Interviewer: The target is a BTB domain-containing protein from Diversisporales, possibly just one domain of it.

Target sequence: MSTRQRKNLPSINQRIRKFRVKSSHIGRKLIDGNPITSYLIEKLHLIGYQYYNDKSTSFAELRVEGITRTFWIHKEFLVLQSNFFHEIFNDKNIGTVINITVPSPGTFESILEYLYDGNEEKWYDTFTTENWNSVWENISYLELGSKARAICISFCENQIN

Starting binder sequence: MTEAEKFERVASLLVRMVVKVFDSYKKNGKDFTEVFKSLFDKLDKYSPPIWLRLLLLLYEVFEEFSE

Modelled complex:
Amino acid sequence: MSTRQRKNLPSINQRIRKFRVKSSHIGRKLIDGNPITSYLIEKLHLIGYQYYNDKSTSFAELRVEGITRTFWIHKEFLVLQSNFFHEIFNDKNIGTVINITVPSPGTFESILEYLYDGNEEKWYDTFTTENWNSVWENISYLELGSKARAICISFCENQIN
Amino acid sequence: MTEAEKFERVASLLVRMVVKVFDSYKKNGKDFTEVFKSLFDKLDKYSPPIWLRLLLLLYEVFEEFSE
Repeated sequence: MSTRQRKNLPSINQRIRKFRVKSSHIGRKLIDGNPITSYLIEKLHLIGYQYYNDKSTSFAELRVEGITRTFWIHKEFLVLQSNFFHEIFNDKNIGTVINITVPSPGTFESILEYLYDGNEEKWYDTFTTENWNSVWENISYLELGSKARAICISFCENQIN
Repeated sequence: MTEAEKFERVASLLVRMVVKVFDSYKKNGKDFTEVFKSLFDKLDKYSPPIWLRLLLLLYEVFEEFSE
């Protein structure tokens, strides 16, 4: 409890967003189309390379079924870009070890790195004719935003032509 | 003063400033986006650990005024 009570203004420990029910039921309206969210994501991507998989700054260990390594994650890089992670980190009972499954473990790591550094070209270069559908399944499952979907769609369109 | 008390003081001042700016812009029907960016850019001069810890809190304040 802080040493001074504030007049109904939020604090880091006092607020829980109430959007997760609507988002999980009808999609990620909050993530797309918000200029502030886009601005914050841009700022996060500028520093993400310093934080990606950095145990010393991480608050949680992510374990993914089908991937033998663990990931040291930071909710700030995830919750504005993924409704799936937004719902996970709105759970007050979430521990310091988080176990998840994803449709395609083999393409998850490159997605996670993209969420940190925003490097579209590097992420696009990991797509192949054999894996792009798996990437799309993970994008859909994690409920990523329109930028991530557009990158994958661009690859798919290039394969058709 | 403890590190937690310093952080809470900075967070309190920042939230009060943001609330006042957003309230004024909402009453005048003005776009919050550029004002928020300008305010956050002032925080960008501090080390990333400081504004990173405040980021989700500030986003919550913005969301309250956007609804």

Designer: Every structure and binding outcome here is predicted by computation, and none is measured.

Interviewer: Does the swap F62L in the binder raise predicted binding?

Designer: It doesn't; it lowers it. In the starting design, F62 on the binder's third helix rests against target I36. With leucine there, the binder has no reliable placement. Both side chains are hydrophobic, so the ring's greater reach and breadth may be what matters. The starting design remains the reference, the best so far.

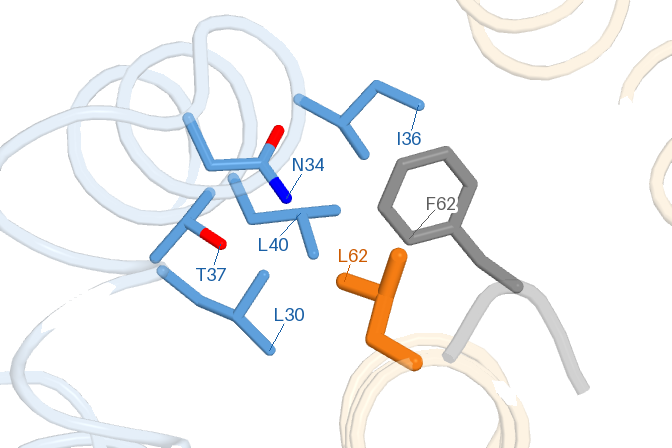
F62L is shown near target L30, N34, I36, T37 and L40, with the old side chain gray, the new one orange and target residues blue. Each close-up shows one of several predicted models, with close polar atoms joined by dashes; a bond that most other predictions lack is treated as absent in the text.

Interviewer: How does predicted affinity change with T33L?

Designer: It falls sharply. T33, on the binder's second helix, also lies against target I36, and the leucine variant yields no dependable complex. Leucine might seem a natural partner for isoleucine, but perhaps this spot only has room for something as compact as threonine.

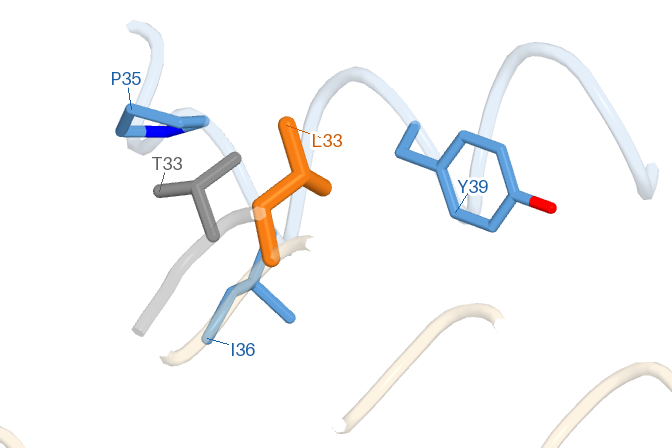
Binder swap T33L is shown with target P35, I36 and Y39.

Interviewer: Does F40I help or hurt?

Designer: It hurts predicted binding. Binder F40, on the second helix, sits against target Y39, L40 and K43. A flat ring suits that mix of aromatic and aliphatic surfaces, including the lysine's hydrocarbon stem. With isoleucine the pose becomes uncertain, possibly because a shorter, branched side chain covers the patch less well.

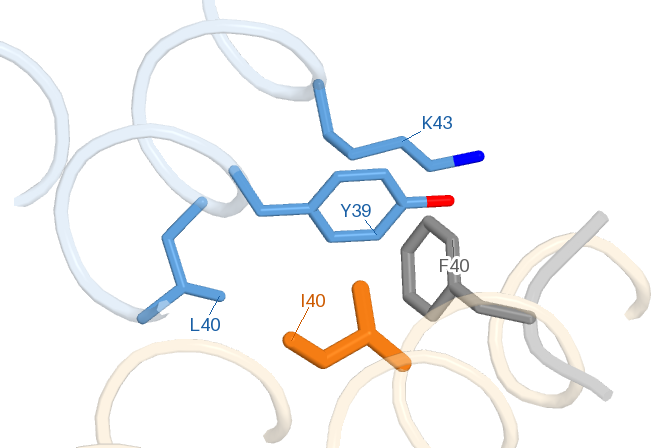
Binder swap F40I is shown with target Y39, L40 and K43.

Interviewer: What is the verdict on L57K: tighter, looser or the same?

Designer: Much looser, in the prediction. Binder L57, on the third helix, has no consistent contact with the target in the reference, yet the lysine variant cannot be placed with confidence. The contacts don't explain this. One possibility is that the leucine supports the binder's own hydrophobic packing, which a charge would disturb.

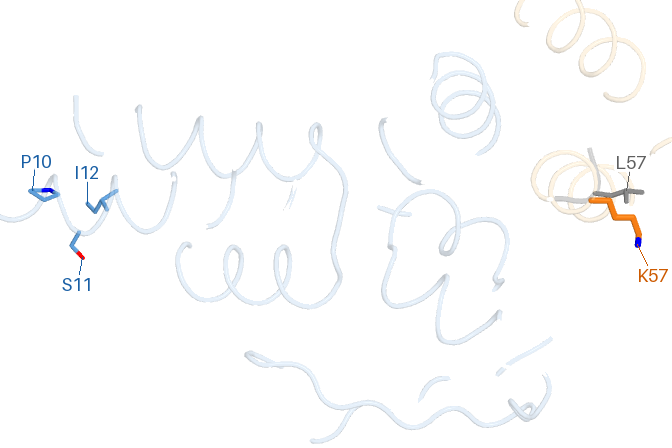
Binder swap L57K is shown with target P10, S11 and I12.

Interviewer: Does E67Q raise binding?

Designer: It is predicted to, and this variant becomes the reference. The swap removes a negative charge from the binder's last residue, which makes no lasting target contact in either form. The pose shifts, bringing binder D44 into packing contact with target K43, binder L57 onto target I16, and binder E60 onto target R20. Any benefit therefore seems indirect.

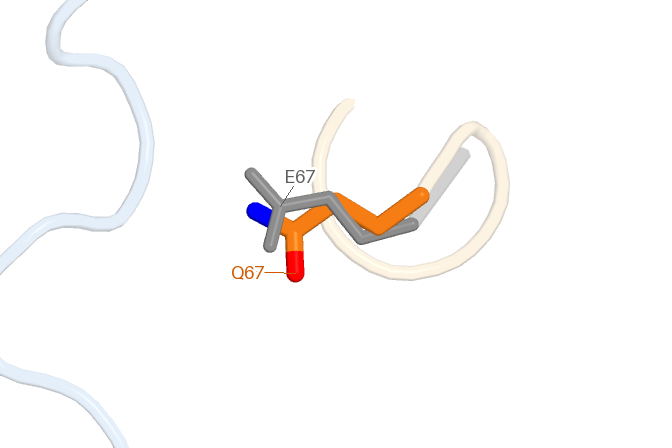
Binder swap E67Q is shown with the old binder laid onto the new pose and no target residue close enough to draw.

Interviewer: What happens to predicted affinity with F40V?

Designer: It falls. Valine still touches target Y39, L40 and K43, and binder L52 picks up target I47. But binder K37 loses its backbone hydrogen bond with target Y39, binder D44 stops packing against target K43, and binder L56 leaves target L80. Together with the isoleucine result, this suggests that the ring's bulk helps seat the surrounding interface. Phenylalanine stays.

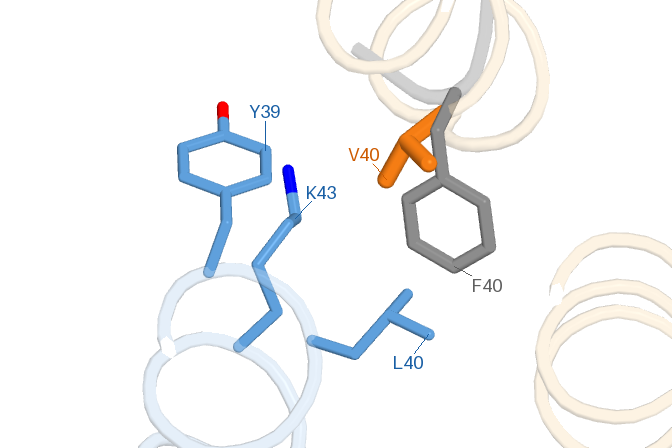
Binder swap F40V is shown with target Y39, L40 and K43.

Interviewer: Do T33L and L52I together help or hurt?

Designer: They hurt predicted binding badly, and neither is kept. In the reference, binder T33 meets target I36, while binder L52, on the third helix, meets target Y51, E76 and F77. The double variant has no trustworthy pose. T33L already caused a large drop alone, so this says little about L52I.

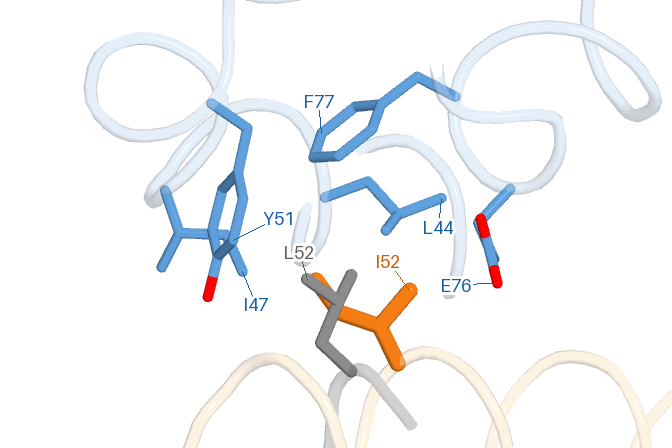
Binder swap L52I, one of this pair, is shown with target L44, I47, Y51, E76 and F77.

Interviewer: Is L57A tighter, looser or the same?

Designer: Far looser, as modelled. In the current reference, binder L57 nestles against target I12 and I16, and with alanine no clear binding arrangement emerges. A methyl group offers those isoleucines little surface. Since lysine also fared badly when this position had no regular target contact, leucine may matter to the binder's fold as well.

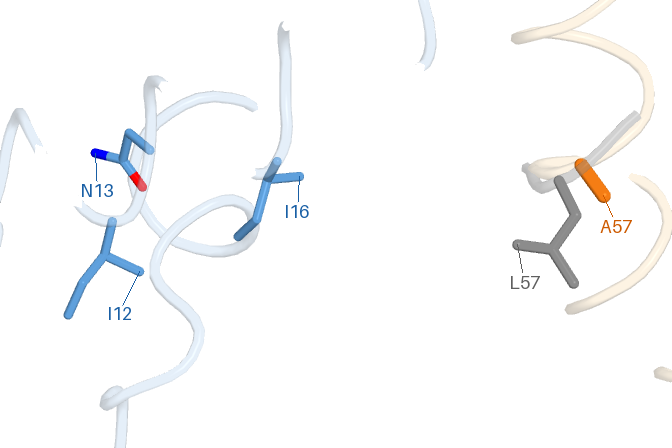
Binder swap L57A is shown with target I12, N13 and I16.

Interviewer: Does P48S raise predicted binding?

Designer: No, it lowers it greatly. Binder P48, at the start of the third helix, only grazes target I47 and Y51, yet serine leaves the docking unresolved. Such light contact hardly accounts for the drop. Proline restricts the backbone, so it may fix how this helix begins.

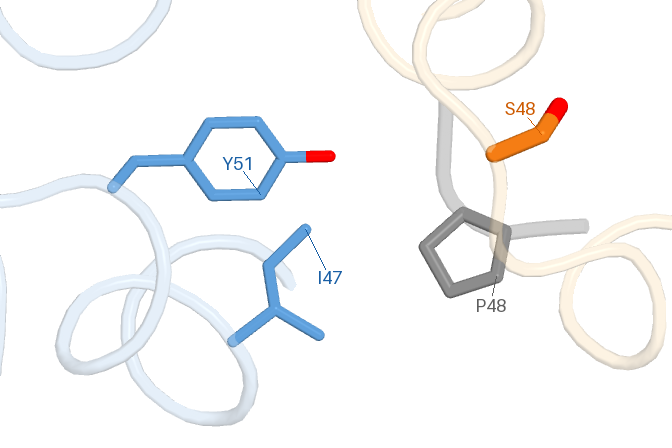
Binder swap P48S is shown with target I47 and Y51.

Interviewer: Which way does predicted affinity move with L52E?

Designer: Steeply down. Binder L52 fits against target Y51, E76 and F77, and the glutamate variant finds no convincing fit. A carboxylate would probably be costly to bury beside those aromatic rings, and target E76 could repel it.

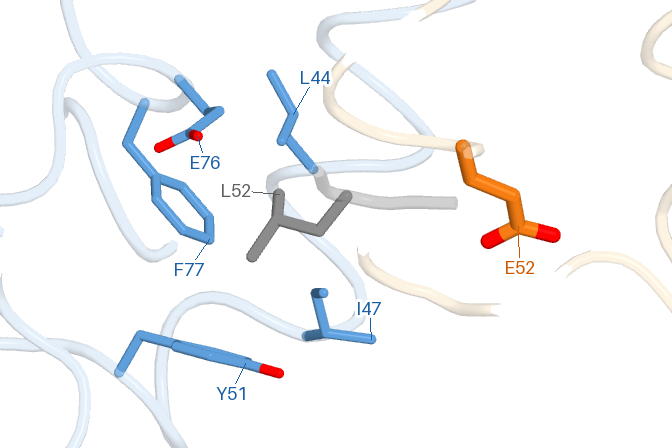
Binder swap L52E is shown laid onto the earlier design's pose, with target L44, I47, Y51, E76 and F77.

Interviewer: Does S12D help or hurt?

Designer: It hurts, by the prediction. Binder S12, on the first helix, just brushes target R15. Aspartate might be expected to pair with that arginine, but it merely skims target I12 and R15, without a salt bridge. Meanwhile, packing is lost between binder D44 and target K43, and between binder E60 and target R20. Serine stays.

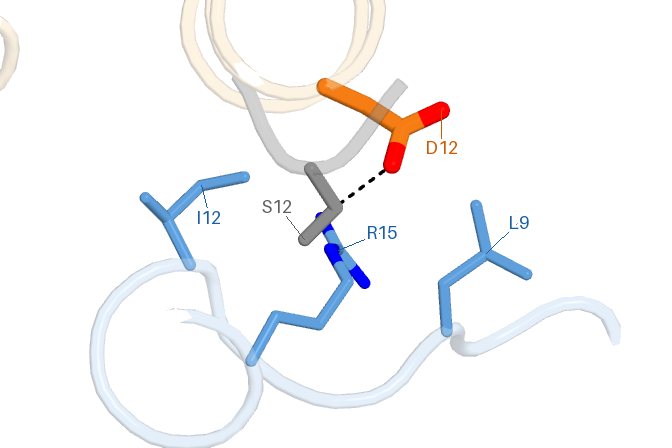
Binder swap S12D is shown with target L9, I12 and R15.

Interviewer: What is the verdict on P49N with L52I?

Designer: Tighter, as computed, and both enter the reference. Near the start of the binder's third helix, P49 had only a glancing contact with target Y51. Asparagine packs against that tyrosine and hydrogen-bonds with it, including through the backbone. Binder I52 keeps target Y51 and F77 and trades E76 for I47, a fitting neighbor for a hydrophobic side chain.

The pose also shifts: binder E63 reaches target L30, while binder L57 and E60 leave target I16 and R20, respectively. The hydrogen bonds are a plausible source of the gain, but neither swap appears alone, so neither can take the credit.

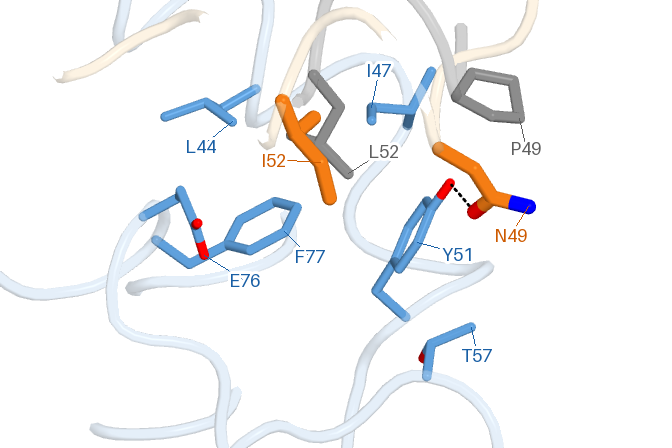
Binder swaps P49N and L52I are shown with target L44, I47, Y51, T57, E76 and F77.

Interviewer: Does P48H raise binding?

Designer: It doesn't; predicted binding drops a long way. Binder P48 now sits firmly against target I47 and Y51, and with histidine the pose is in doubt. Both a small polar replacement and a larger one have fared badly, which points to proline's rigid, compact ring as the useful feature.

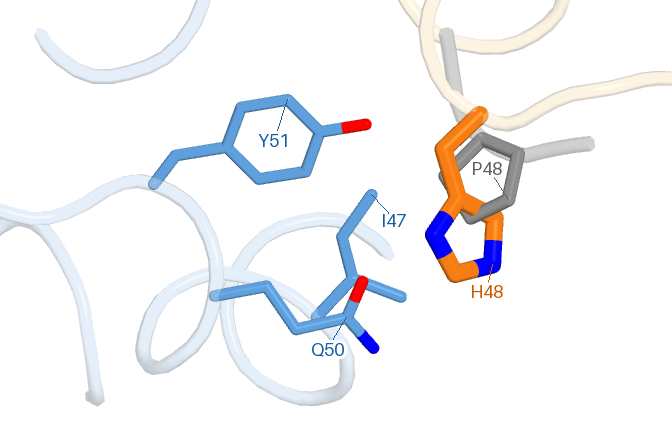
Binder swap P48H is shown with target I47, Q50 and Y51.

Interviewer: What does W51Q do to predicted affinity?

Designer: It cuts it heavily. Binder W51, on the third helix, spreads across target K43, L44 and I47. The glutamine variant settles into no definite position. A smaller, polar side chain presumably cannot replace the broad indole ring on this largely hydrophobic stretch.

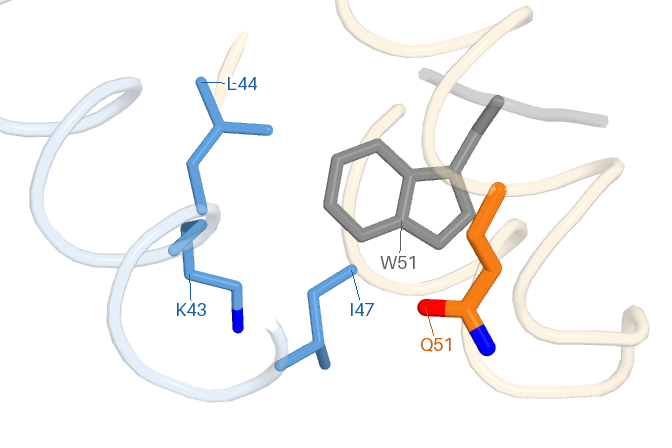
Binder swap W51Q is shown with target K43, L44 and I47.

Interviewer: Does F32L help or hurt?

Designer: It helps predicted binding, so it joins the reference. Neither side chain at this position on the binder's second helix holds a contact with the target. Nearby, binder F36 gains packing against target Y39, while binder E63 loses target L30. The smaller residue may let the helix settle differently, though the contacts give no direct explanation.

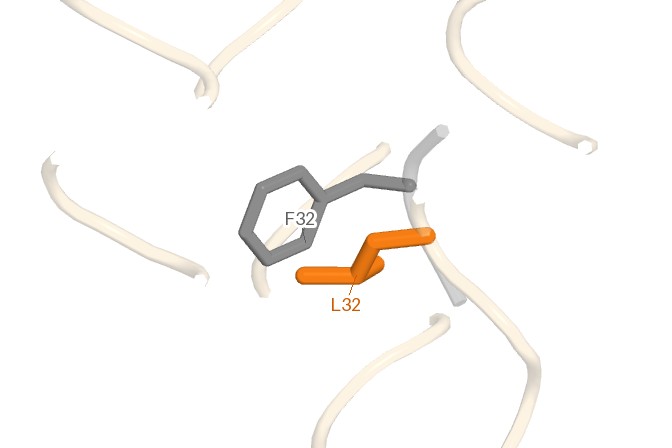
Binder swap F32L is shown with no target residue close enough to draw.

Interviewer: Is F62Q tighter, looser or the same?

Designer: It is predicted to be much looser. Glutamine still touches target I36, as the phenylalanine does. However, binder D41 loses its backbone hydrogen bond with target Y39, binder E60 comes off target F19, and binder E64 loses its salt bridge to target K18. With leucine also scoring below its reference, the aromatic ring seems to steady more than its own contact.

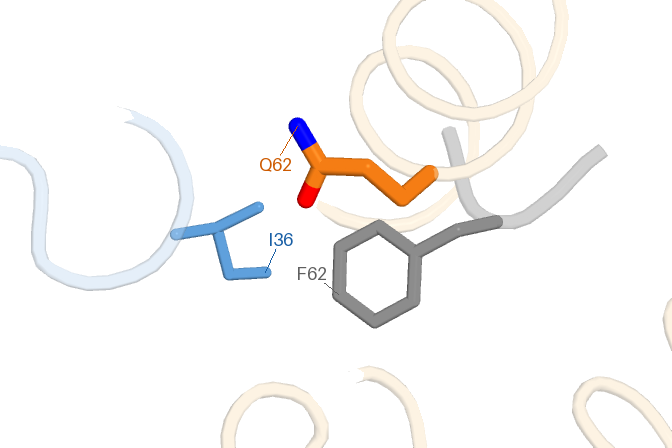
Binder swap F62Q is shown with target I36.

Interviewer: Which design comes out best overall?

Designer: The one carrying F32L, P49N, L52I and E67Q. Its predicted binding is far better than the starting design's, and its interface is modelled with confidence.

Final binder sequence: MTEAEKFERVASLLVRMVVKVFDSYKKNGKDLTEVFKSLFDKLDKYSPNIWIRLLLLLYEVFEEFSQ

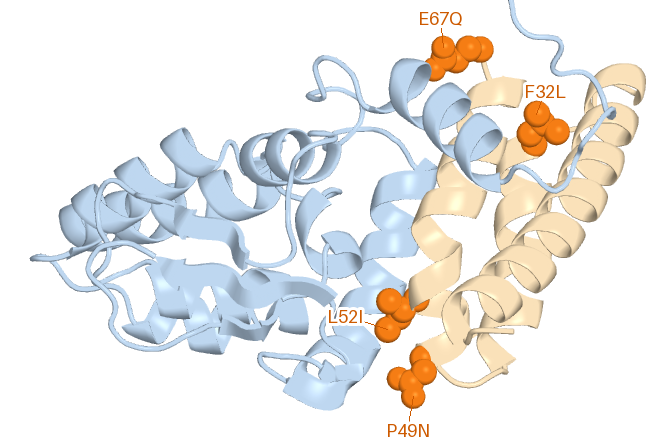
The whole final complex is shown with the target pale blue, the binder pale orange and the side chains that differ from the start as orange spheres.

Interviewer: What does this target want from a binder?

Designer: The predictions favor hydrophobic coverage of the target's I36 to I47 stretch by the binder's second and third helices. They prefer large aromatics at binder F40, W51 and F62, and a compact threonine at binder 33. Binder F36, L55 and Y59 add packing around target L40, and binder L56 reaches target V79 and L80, though none of those binder positions was varied.

Around target I47 and Y51, they favor proline at binder 48, followed by a hydrogen-bonding asparagine at 49 paired with a hydrophobic isoleucine at 52. Charged partners complete the modelled interface: binder D41 and D44 meet target K43, and binder E64 meets target K18, beside binder E60 and V61 on target F19.

The predictions argue against shrinking those large aromatics, replacing binder P48, or putting leucine at binder 33, glutamate at 52 or aspartate at 12. Positions without direct contact also deserve care: the favored binder keeps L57 and takes leucine at 32 and a neutral glutamine at 67.